Q: The target is a CENP-V/GFA domain-containing protein from Rhodobacterales, with this sequence: MQGQCLCGDVKVSFEPVEDKLGACHCAMCRRWTGSAFLEIDAKPGTLEYDGPVKVYASSEWAERAWCDSCGTTLWYHLTLPGHDYYSMSAGLVDDAGGLELKTEIYIDVKPGGYAFAGNHERKTKAEVEAGFAAFVEGAQI

The starting binder is a nanobody (VHH), with this sequence: QLQLVESGGGLVQAGGSMRLSCAASRNVLDYYMGWHRQAPGKQRELVAKIYETVTDYADSVKGRFTISRDNTKNTVYLQMNSLKVEDTAVYYCAALGPFGLYAYWGQGTQVTVSS

The predicted pose of the binder on its target:
Amino acid sequence: MQGQCLCGDVKVSFEPVEDKLGACHCAMCRRWTGSAFLEIDAKPGTLEYDGPVKVYASSEWAERAWCDSCGTTLWYHLTLPGHDYYSMSAGLVDDAGGLELKTEIYIDVKPGGYAFAGNHERKTKAEVEAGFAAFVEGAQI
Amino acid sequence: QLQLVESGGGLVQAGGSMRLSCAASRNVLDYYMGWHRQAPGKQRELVAKIYETVTDYADSVKGRFTISRDNTKNTVYLQMNSLKVEDTAVYYCAALGPFGLYAYWGQGTQVTVSS
């Protein structure tokens, strides 16, 4: 897949993990993009880019990137050891019109004022994250 | 480093109410925030947790305790009503990142419920 930012200064190429769209409804993504973050997961090691990219460490486990010239959202980067991957903004890709929305995540924190149509998977935060059970059990420190 | 500081504990009579506060040293929007408690000679147990607007409670406190947050103050609250002697414990604030990573704990605040 190939894409670019609004001004064209950043160009990206990557191989998708699957030919599908995902949507994240968490507060971090909503503050970052202004809405649900529609994304395409990049196969590890396949992201190539050129141009002025600005990176922000939005949490201890995540980076978020945009075009430094025009502010176009580029990607979310999970930096956890063993779980390193990139979620590319679907809006970067010129030929995304044939991709179907297959998964919504963090559906339990989605604002109530809108919904995406379709009969696809809708996962809560707990369903996405394996570590939720450990938090419920508490720590033996 | 994320620091968590609990306050609001103390002595209260059974049937009374108390509010605990947990002040975080920075933005905790992306963490699960929770309250745990440890009674003497017992294991630490989850009392309540919150992520954004989604809450969950231990069965023993449902209907009596309410967890809430104020993101403008980086603060999480536990409102405890209809207190019982069995609620006597040290209460700990916790912040937990994904997959059980980046866990942070406060030093705890004592809650003592007298009959």

Where do the two meet?

A: Target W61 and its neighbor E60 lie in a loop that meets both CDR1 and CDR3 of the binder. CDR1 also covers a helical patch at target A27, M28 and R31, while CDR2 reaches target R30, Y106 and V109. Another target helix presents K125 and E129. Numbering is sequential along each chain and follows no antibody scheme. The structures, and every gain, loss or lack of change in binding, are computed rather than measured.

Q: What does E52M do in CDR2?

A: It is predicted to weaken binding. In the parent, meaning the best design so far, binder E52 forms a salt bridge with target R30, hydrogen-bonds to the backbone of A27, and rests against A27 and V109. Methionine could supply nonpolar contact but cannot replace the carboxylate, which probably explains the loss. The variant has no reliable modelled pose, and E52 stays.

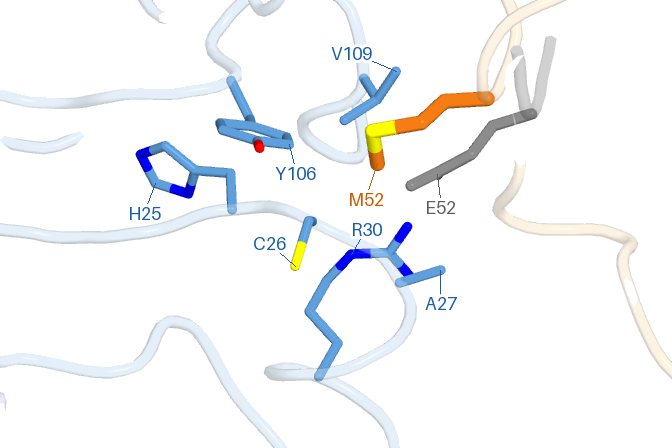
E52M is overlaid on the parent's pose, with the old side chain gray, the new one orange, and target residues including A27, R30 and V109 blue. Dashes in these pictures mark polar contacts in a single prediction; the text follows the consensus of the predictions, so the two can differ.

Q: How about R26K in CDR1?

A: Predicted affinity is much lower. Binder R26 makes a salt bridge with target E60, and the lysine variant cannot be placed with confidence. Since lysine keeps the charge, the inference is that this position needs arginine's longer reach or its broad, hydrogen-bonding guanidinium group.

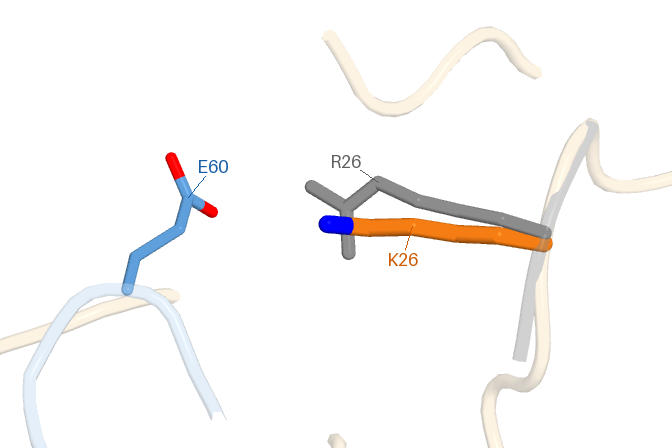
R26K is shown on the parent's pose beside target E60.

Q: And Y104N in CDR3?

A: Predicted binding is about the same, so the parent keeps Y104. The tyrosine lies against target E60 and hydrogen-bonds to it, while asparagine retains just the hydrogen bond. Elsewhere, binder R26 loses its salt bridge to E60 and binder L29 loses contact with target R31. The contacts do not explain why these losses cost so little.

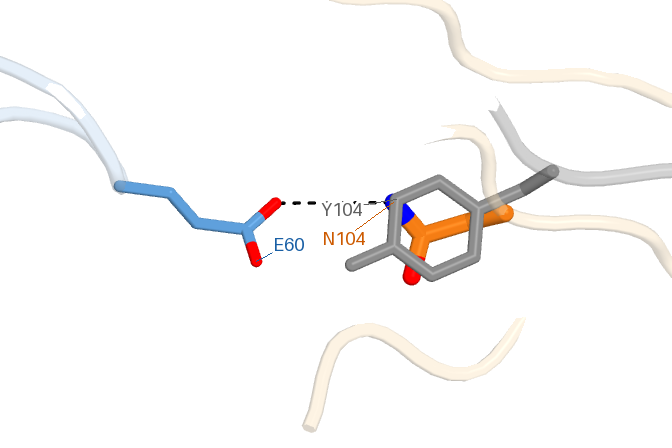
Y104N is shown with target E60.

Q: What happens with P98H, also in CDR3?

A: The calculation strongly disfavors it. Binder P98 sits against target W61, and no dependable pose emerges with histidine. The imidazole ring may fit this spot poorly, or the loop may change shape.

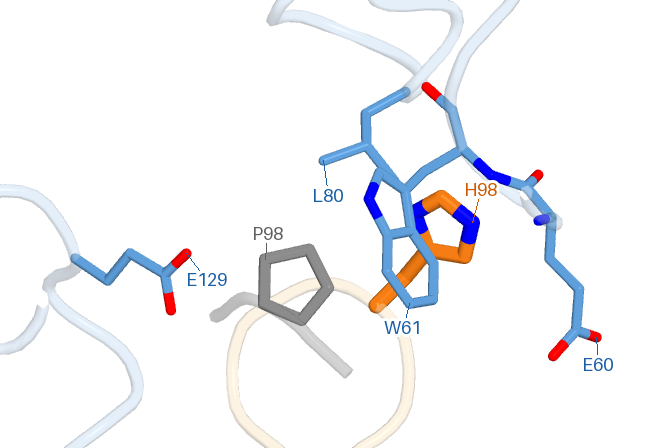
P98H is laid onto the parent's pose among target E60, W61, L80 and E129.

Q: What about M33L in CDR1?

A: This mutation is predicted to strengthen binding, and the variant becomes the parent. Neither methionine nor leucine makes steady contact with the target here, so the contacts offer no explanation. Leucine might help indirectly, by settling the nanobody's own packing beneath its loops.

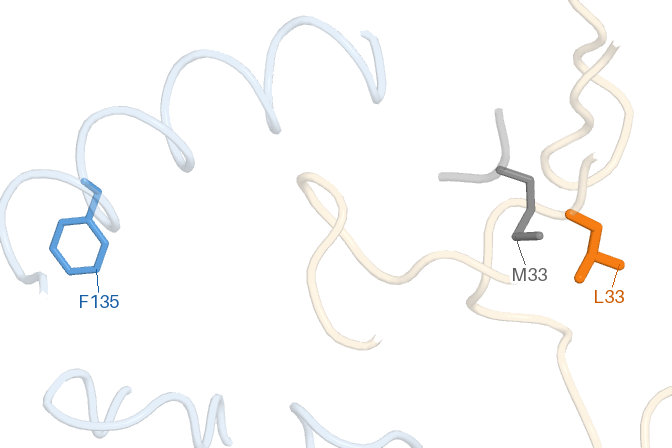
M33L is shown with target F135.

Q: With L33 in place, how does P98G fare?

A: Predicted affinity falls sharply. Glycine removes the ring that touches target W61, and the variant's position on the target is uncertain. Lost contact and a more flexible CDR3 backbone are both plausible causes.

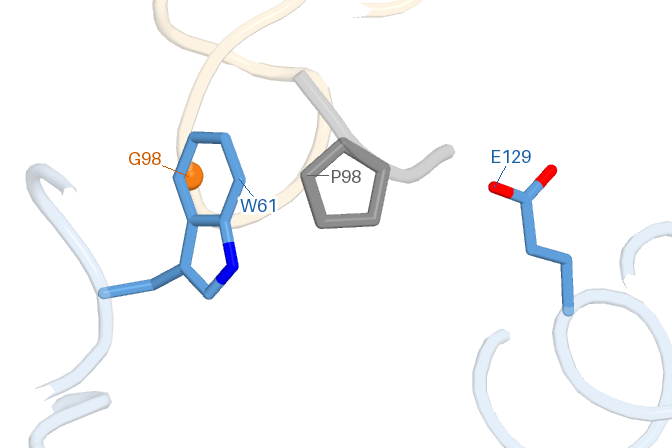
P98G is overlaid on the parent's pose near target W61 and E129.

Q: What does L29D do in CDR1?

A: It is predicted to weaken binding greatly. Binder L29 lies across target A27, M28 and R31, and the aspartate variant yields no trustworthy pose. An acid might seem a good partner for R31, but this helical patch appears to prefer a nonpolar side chain. Burying a carboxylate beside alanine and methionine would mean stripping away its water with little in return.

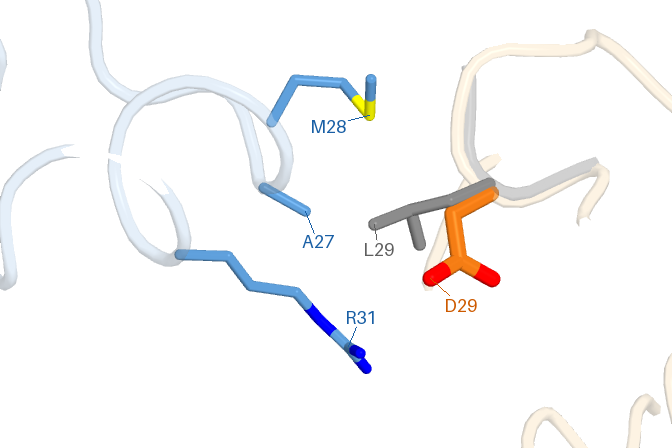
L29D is shown on the parent's pose with target A27, M28 and R31.

Q: And Y102H in CDR3?

A: It is heavily disfavored by the calculation. Binder Y102 nestles against target E60, W61 and L80. Histidine is aromatic too, but smaller and more polar, so it may cover the tryptophan and leucine poorly. Its own contacts cannot be assigned reliably.

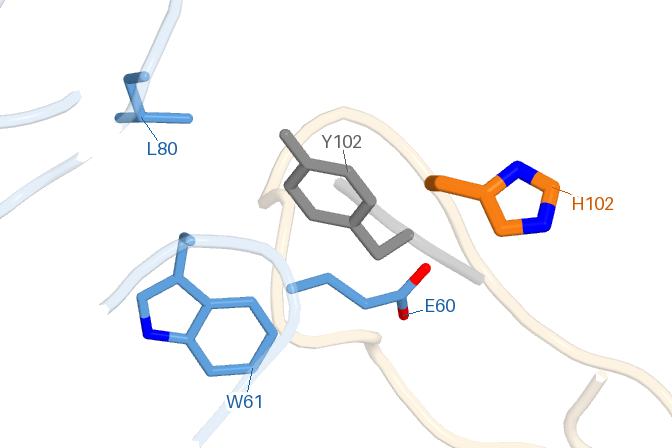
Y102H is laid onto the parent's pose beside target E60, W61 and L80.

Q: How does F99Y, in the same loop, compare?

A: Predicted affinity is essentially unchanged, and F99 stays. Either ring leans on target E129 and F132 in the helix. The shared aromatic surface seems to do the work, with no evident benefit from the hydroxyl.

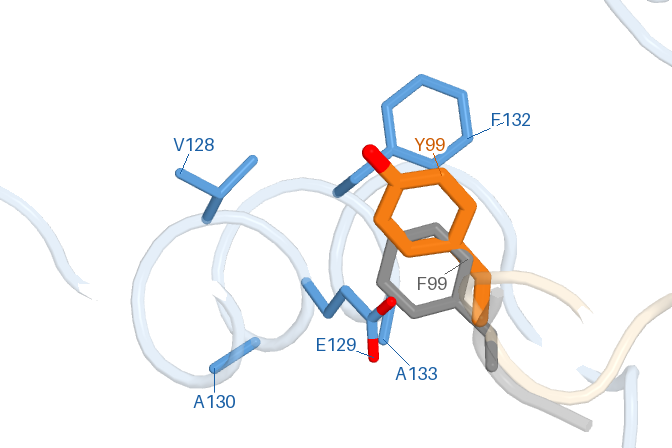
F99Y is shown with target V128, E129, F132 and A133.

Q: What about Y51Q in CDR2?

A: Binding is predicted to be far weaker. Binder Y51 fits against target Y106, V109 and K125, which offer an aromatic ring and aliphatic carbons. Glutamine is polar and flexible, and probably cannot stand in for tyrosine's broad face. The variant has no well-defined placement.

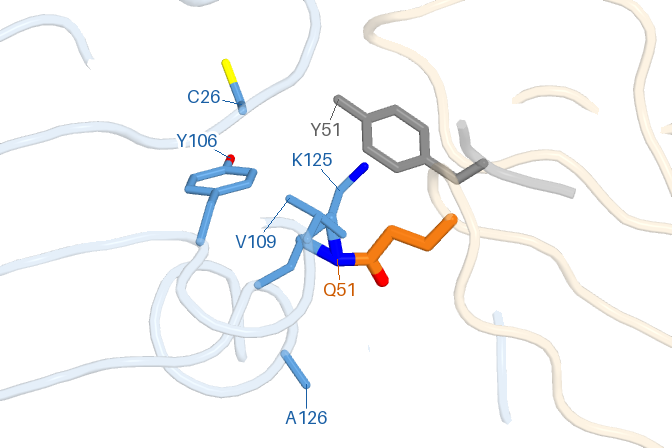
Y51Q is shown among target residues including Y106, V109 and K125.

Q: What happens with Y31V in CDR1?

A: Predicted affinity drops a long way. Binder Y31 hydrogen-bonds to target E60 while lying against W61. Valine is much shorter and has no side-chain hydrogen-bonding group, so it likely gives up both roles, although the modelled complex is too uncertain to show this.

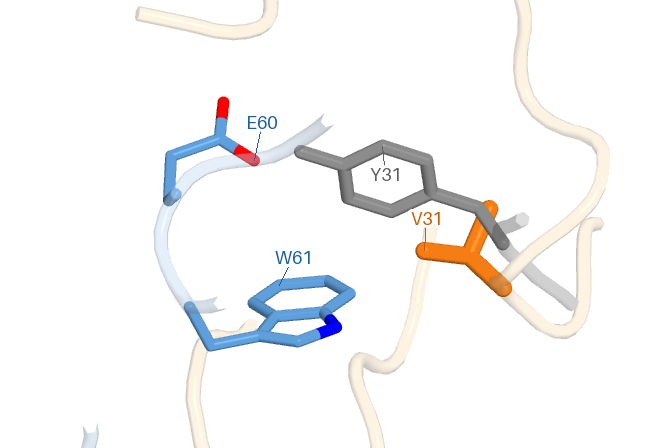
Y31V is shown beside target E60 and W61.

Q: And G97L in CDR3?

A: The calculation disfavors it by a wide margin. Binder G97 only grazes target W61, and no convincing pose is found with leucine. There may be no room for a bulky side chain, or the loop may need backbone angles that glycine adopts easily.

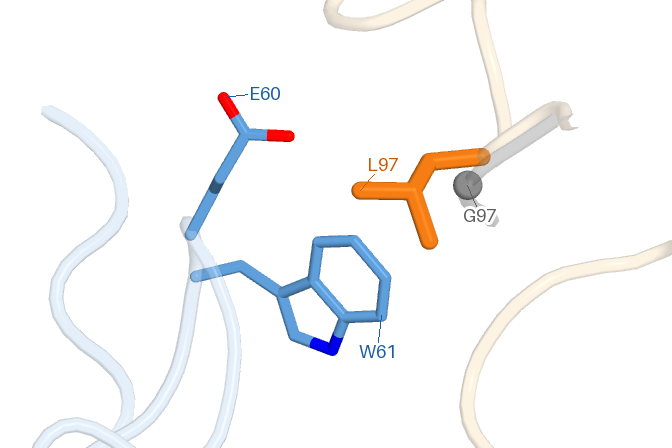
G97L is overlaid on the parent's pose near target E60 and W61.

Q: What does Y32K do in CDR1?

A: It is predicted to weaken binding severely. Binder Y32 rests against target K125, so the mutation would put one positive charge beside another. Repulsion is a reasonable inference, though there is no reliable pose to check it against.

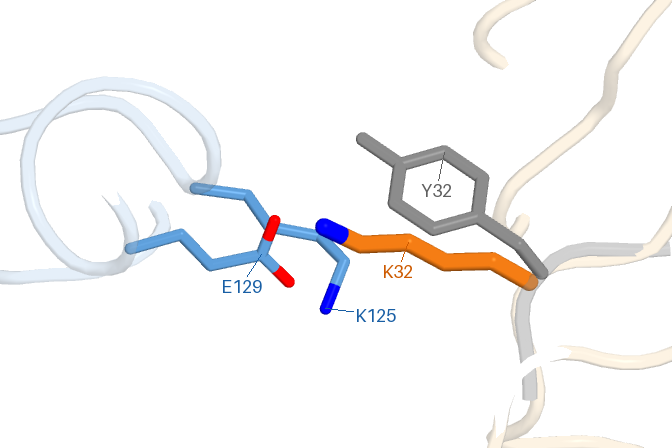
Y32K is shown on the parent's pose with target K125 and E129.

Q: And Y32T at the same position?

A: Predicted affinity is higher, and the parent now carries M33L + Y32T. Threonine only brushes target K125, where tyrosine makes fuller contact, but binder F99 gains a backbone hydrogen bond with target E129. A small, neutral residue may let CDR3 settle against the helix without the charge conflict that lysine would bring.

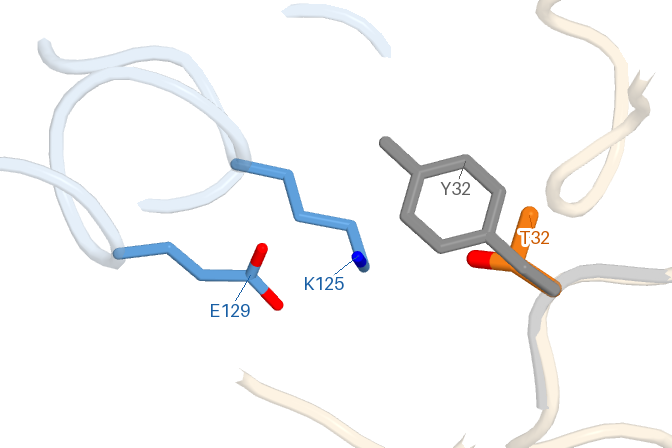
Y32T is shown with target K125 and E129.

Q: On that parent, how does P98R fare?

A: It is favored by the calculation and is carried forward. Proline touches target W61, whereas arginine keeps that contact, extends to target C26 and Y106, and hydrogen-bonds to Y106. These gains apparently outweigh the nearby positive charge of target R64. A long side chain with a polar tip may reach partners that histidine and glycine cannot. Those variants have different parents, however, so a contribution from T32 cannot be excluded.

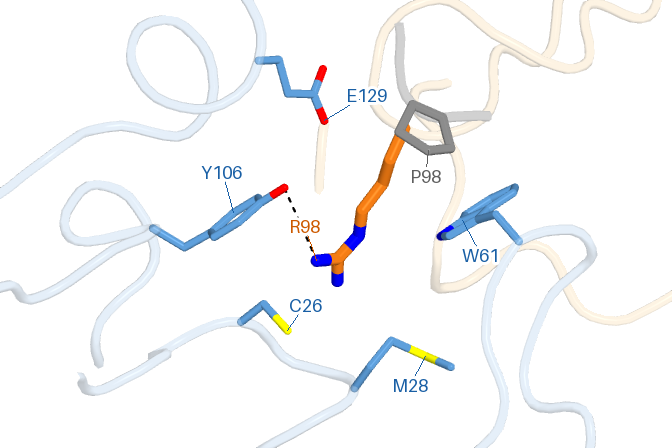
P98R is shown among target C26, M28, W61, Y106 and E129.

Q: What about Y102E in CDR3?

A: Predicted binding is much weaker. In this parent, binder Y102 contacts target E60 and W61. Glutamate loses W61 and stays next to E60, where the like charges probably repel. Binder R26 also loses its salt bridge to E60, and binder D30 loses both its hydrogen bond and its packing with W61. New contacts from binder F99 to target V128 and from binder L101 to W61 do not compensate.

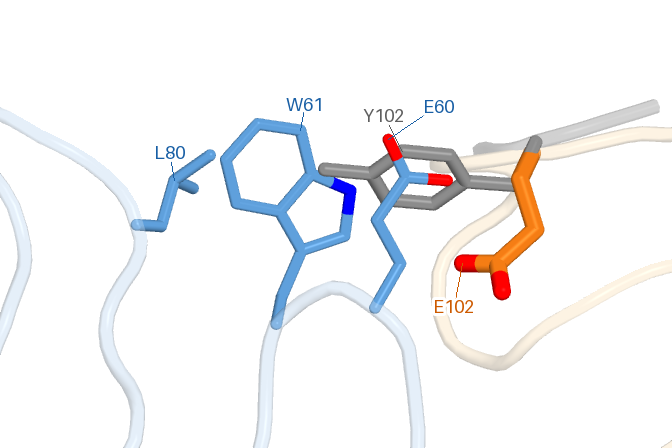
Y102E is shown with target E60, W61 and L80.

Q: And Y102F?

A: The calculation finds little difference, so Y102 stays. Phenylalanine keeps the contacts with target E60 and W61 and also touches L80. Taken with the histidine and glutamate variants, this suggests that the position needs a largely nonpolar aromatic ring and can do without the hydroxyl.

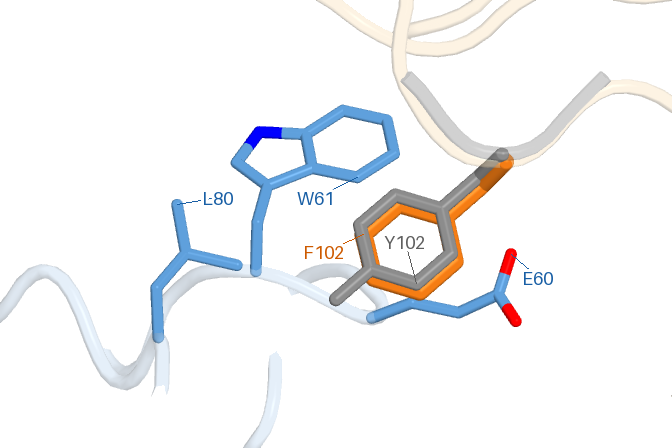
Y102F is shown beside target E60, W61 and L80.

Q: Which design ranks highest overall?

A: The one carrying Y32T + M33L + P98R. Its predicted affinity is far higher than that of the starting binder. Its interface is modelled with moderate confidence, and in it binder T32 hydrogen-bonds to target K125. Its sequence is: QLQLVESGGGLVQAGGSMRLSCAASRNVLDYTLGWHRQAPGKQRELVAKIYETVTDYADSVKGRFTISRDNTKNTVYLQMNSLKVEDTAVYYCAALGRFGLYAYWGQGTQVTVSS

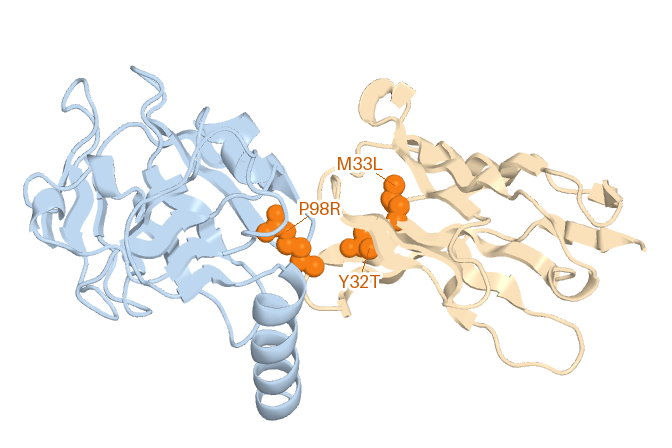
The whole complex is shown with the target pale blue, the binder pale orange, and the side chains of Y32T + M33L + P98R as orange spheres.

Q: What does this target want from a binder?

A: Around target E60 and W61, the predictions favor arginine at binder position 26, tyrosine at 31, and tyrosine or phenylalanine at 102. On the helix bearing target A27 and R30, they favor a nonpolar leucine at binder position 29 and a salt-bridging glutamate at 52. Target Y106 is best served by binder Y51 and by a long arginine at 98 that also touches W61. Along the helix bearing target K125 and E129, the preference is for a small, neutral threonine at binder position 32, with either phenylalanine or tyrosine at 99. Leucine is favored at 33 despite making no steady contact, and 104 accepts asparagine as well as tyrosine.

The predictions disfavor lysine at binder position 32 and glutamate at 102, each of which faces a like charge. They also disfavor the more polar replacements tried at 29, 51 and 102, valine at 31, methionine at 52, a bulky leucine in place of G97, and histidine or glycine at 98. Even lysine for arginine at 26 is costly in the calculation, so a side chain's shape appears to matter along with its charge.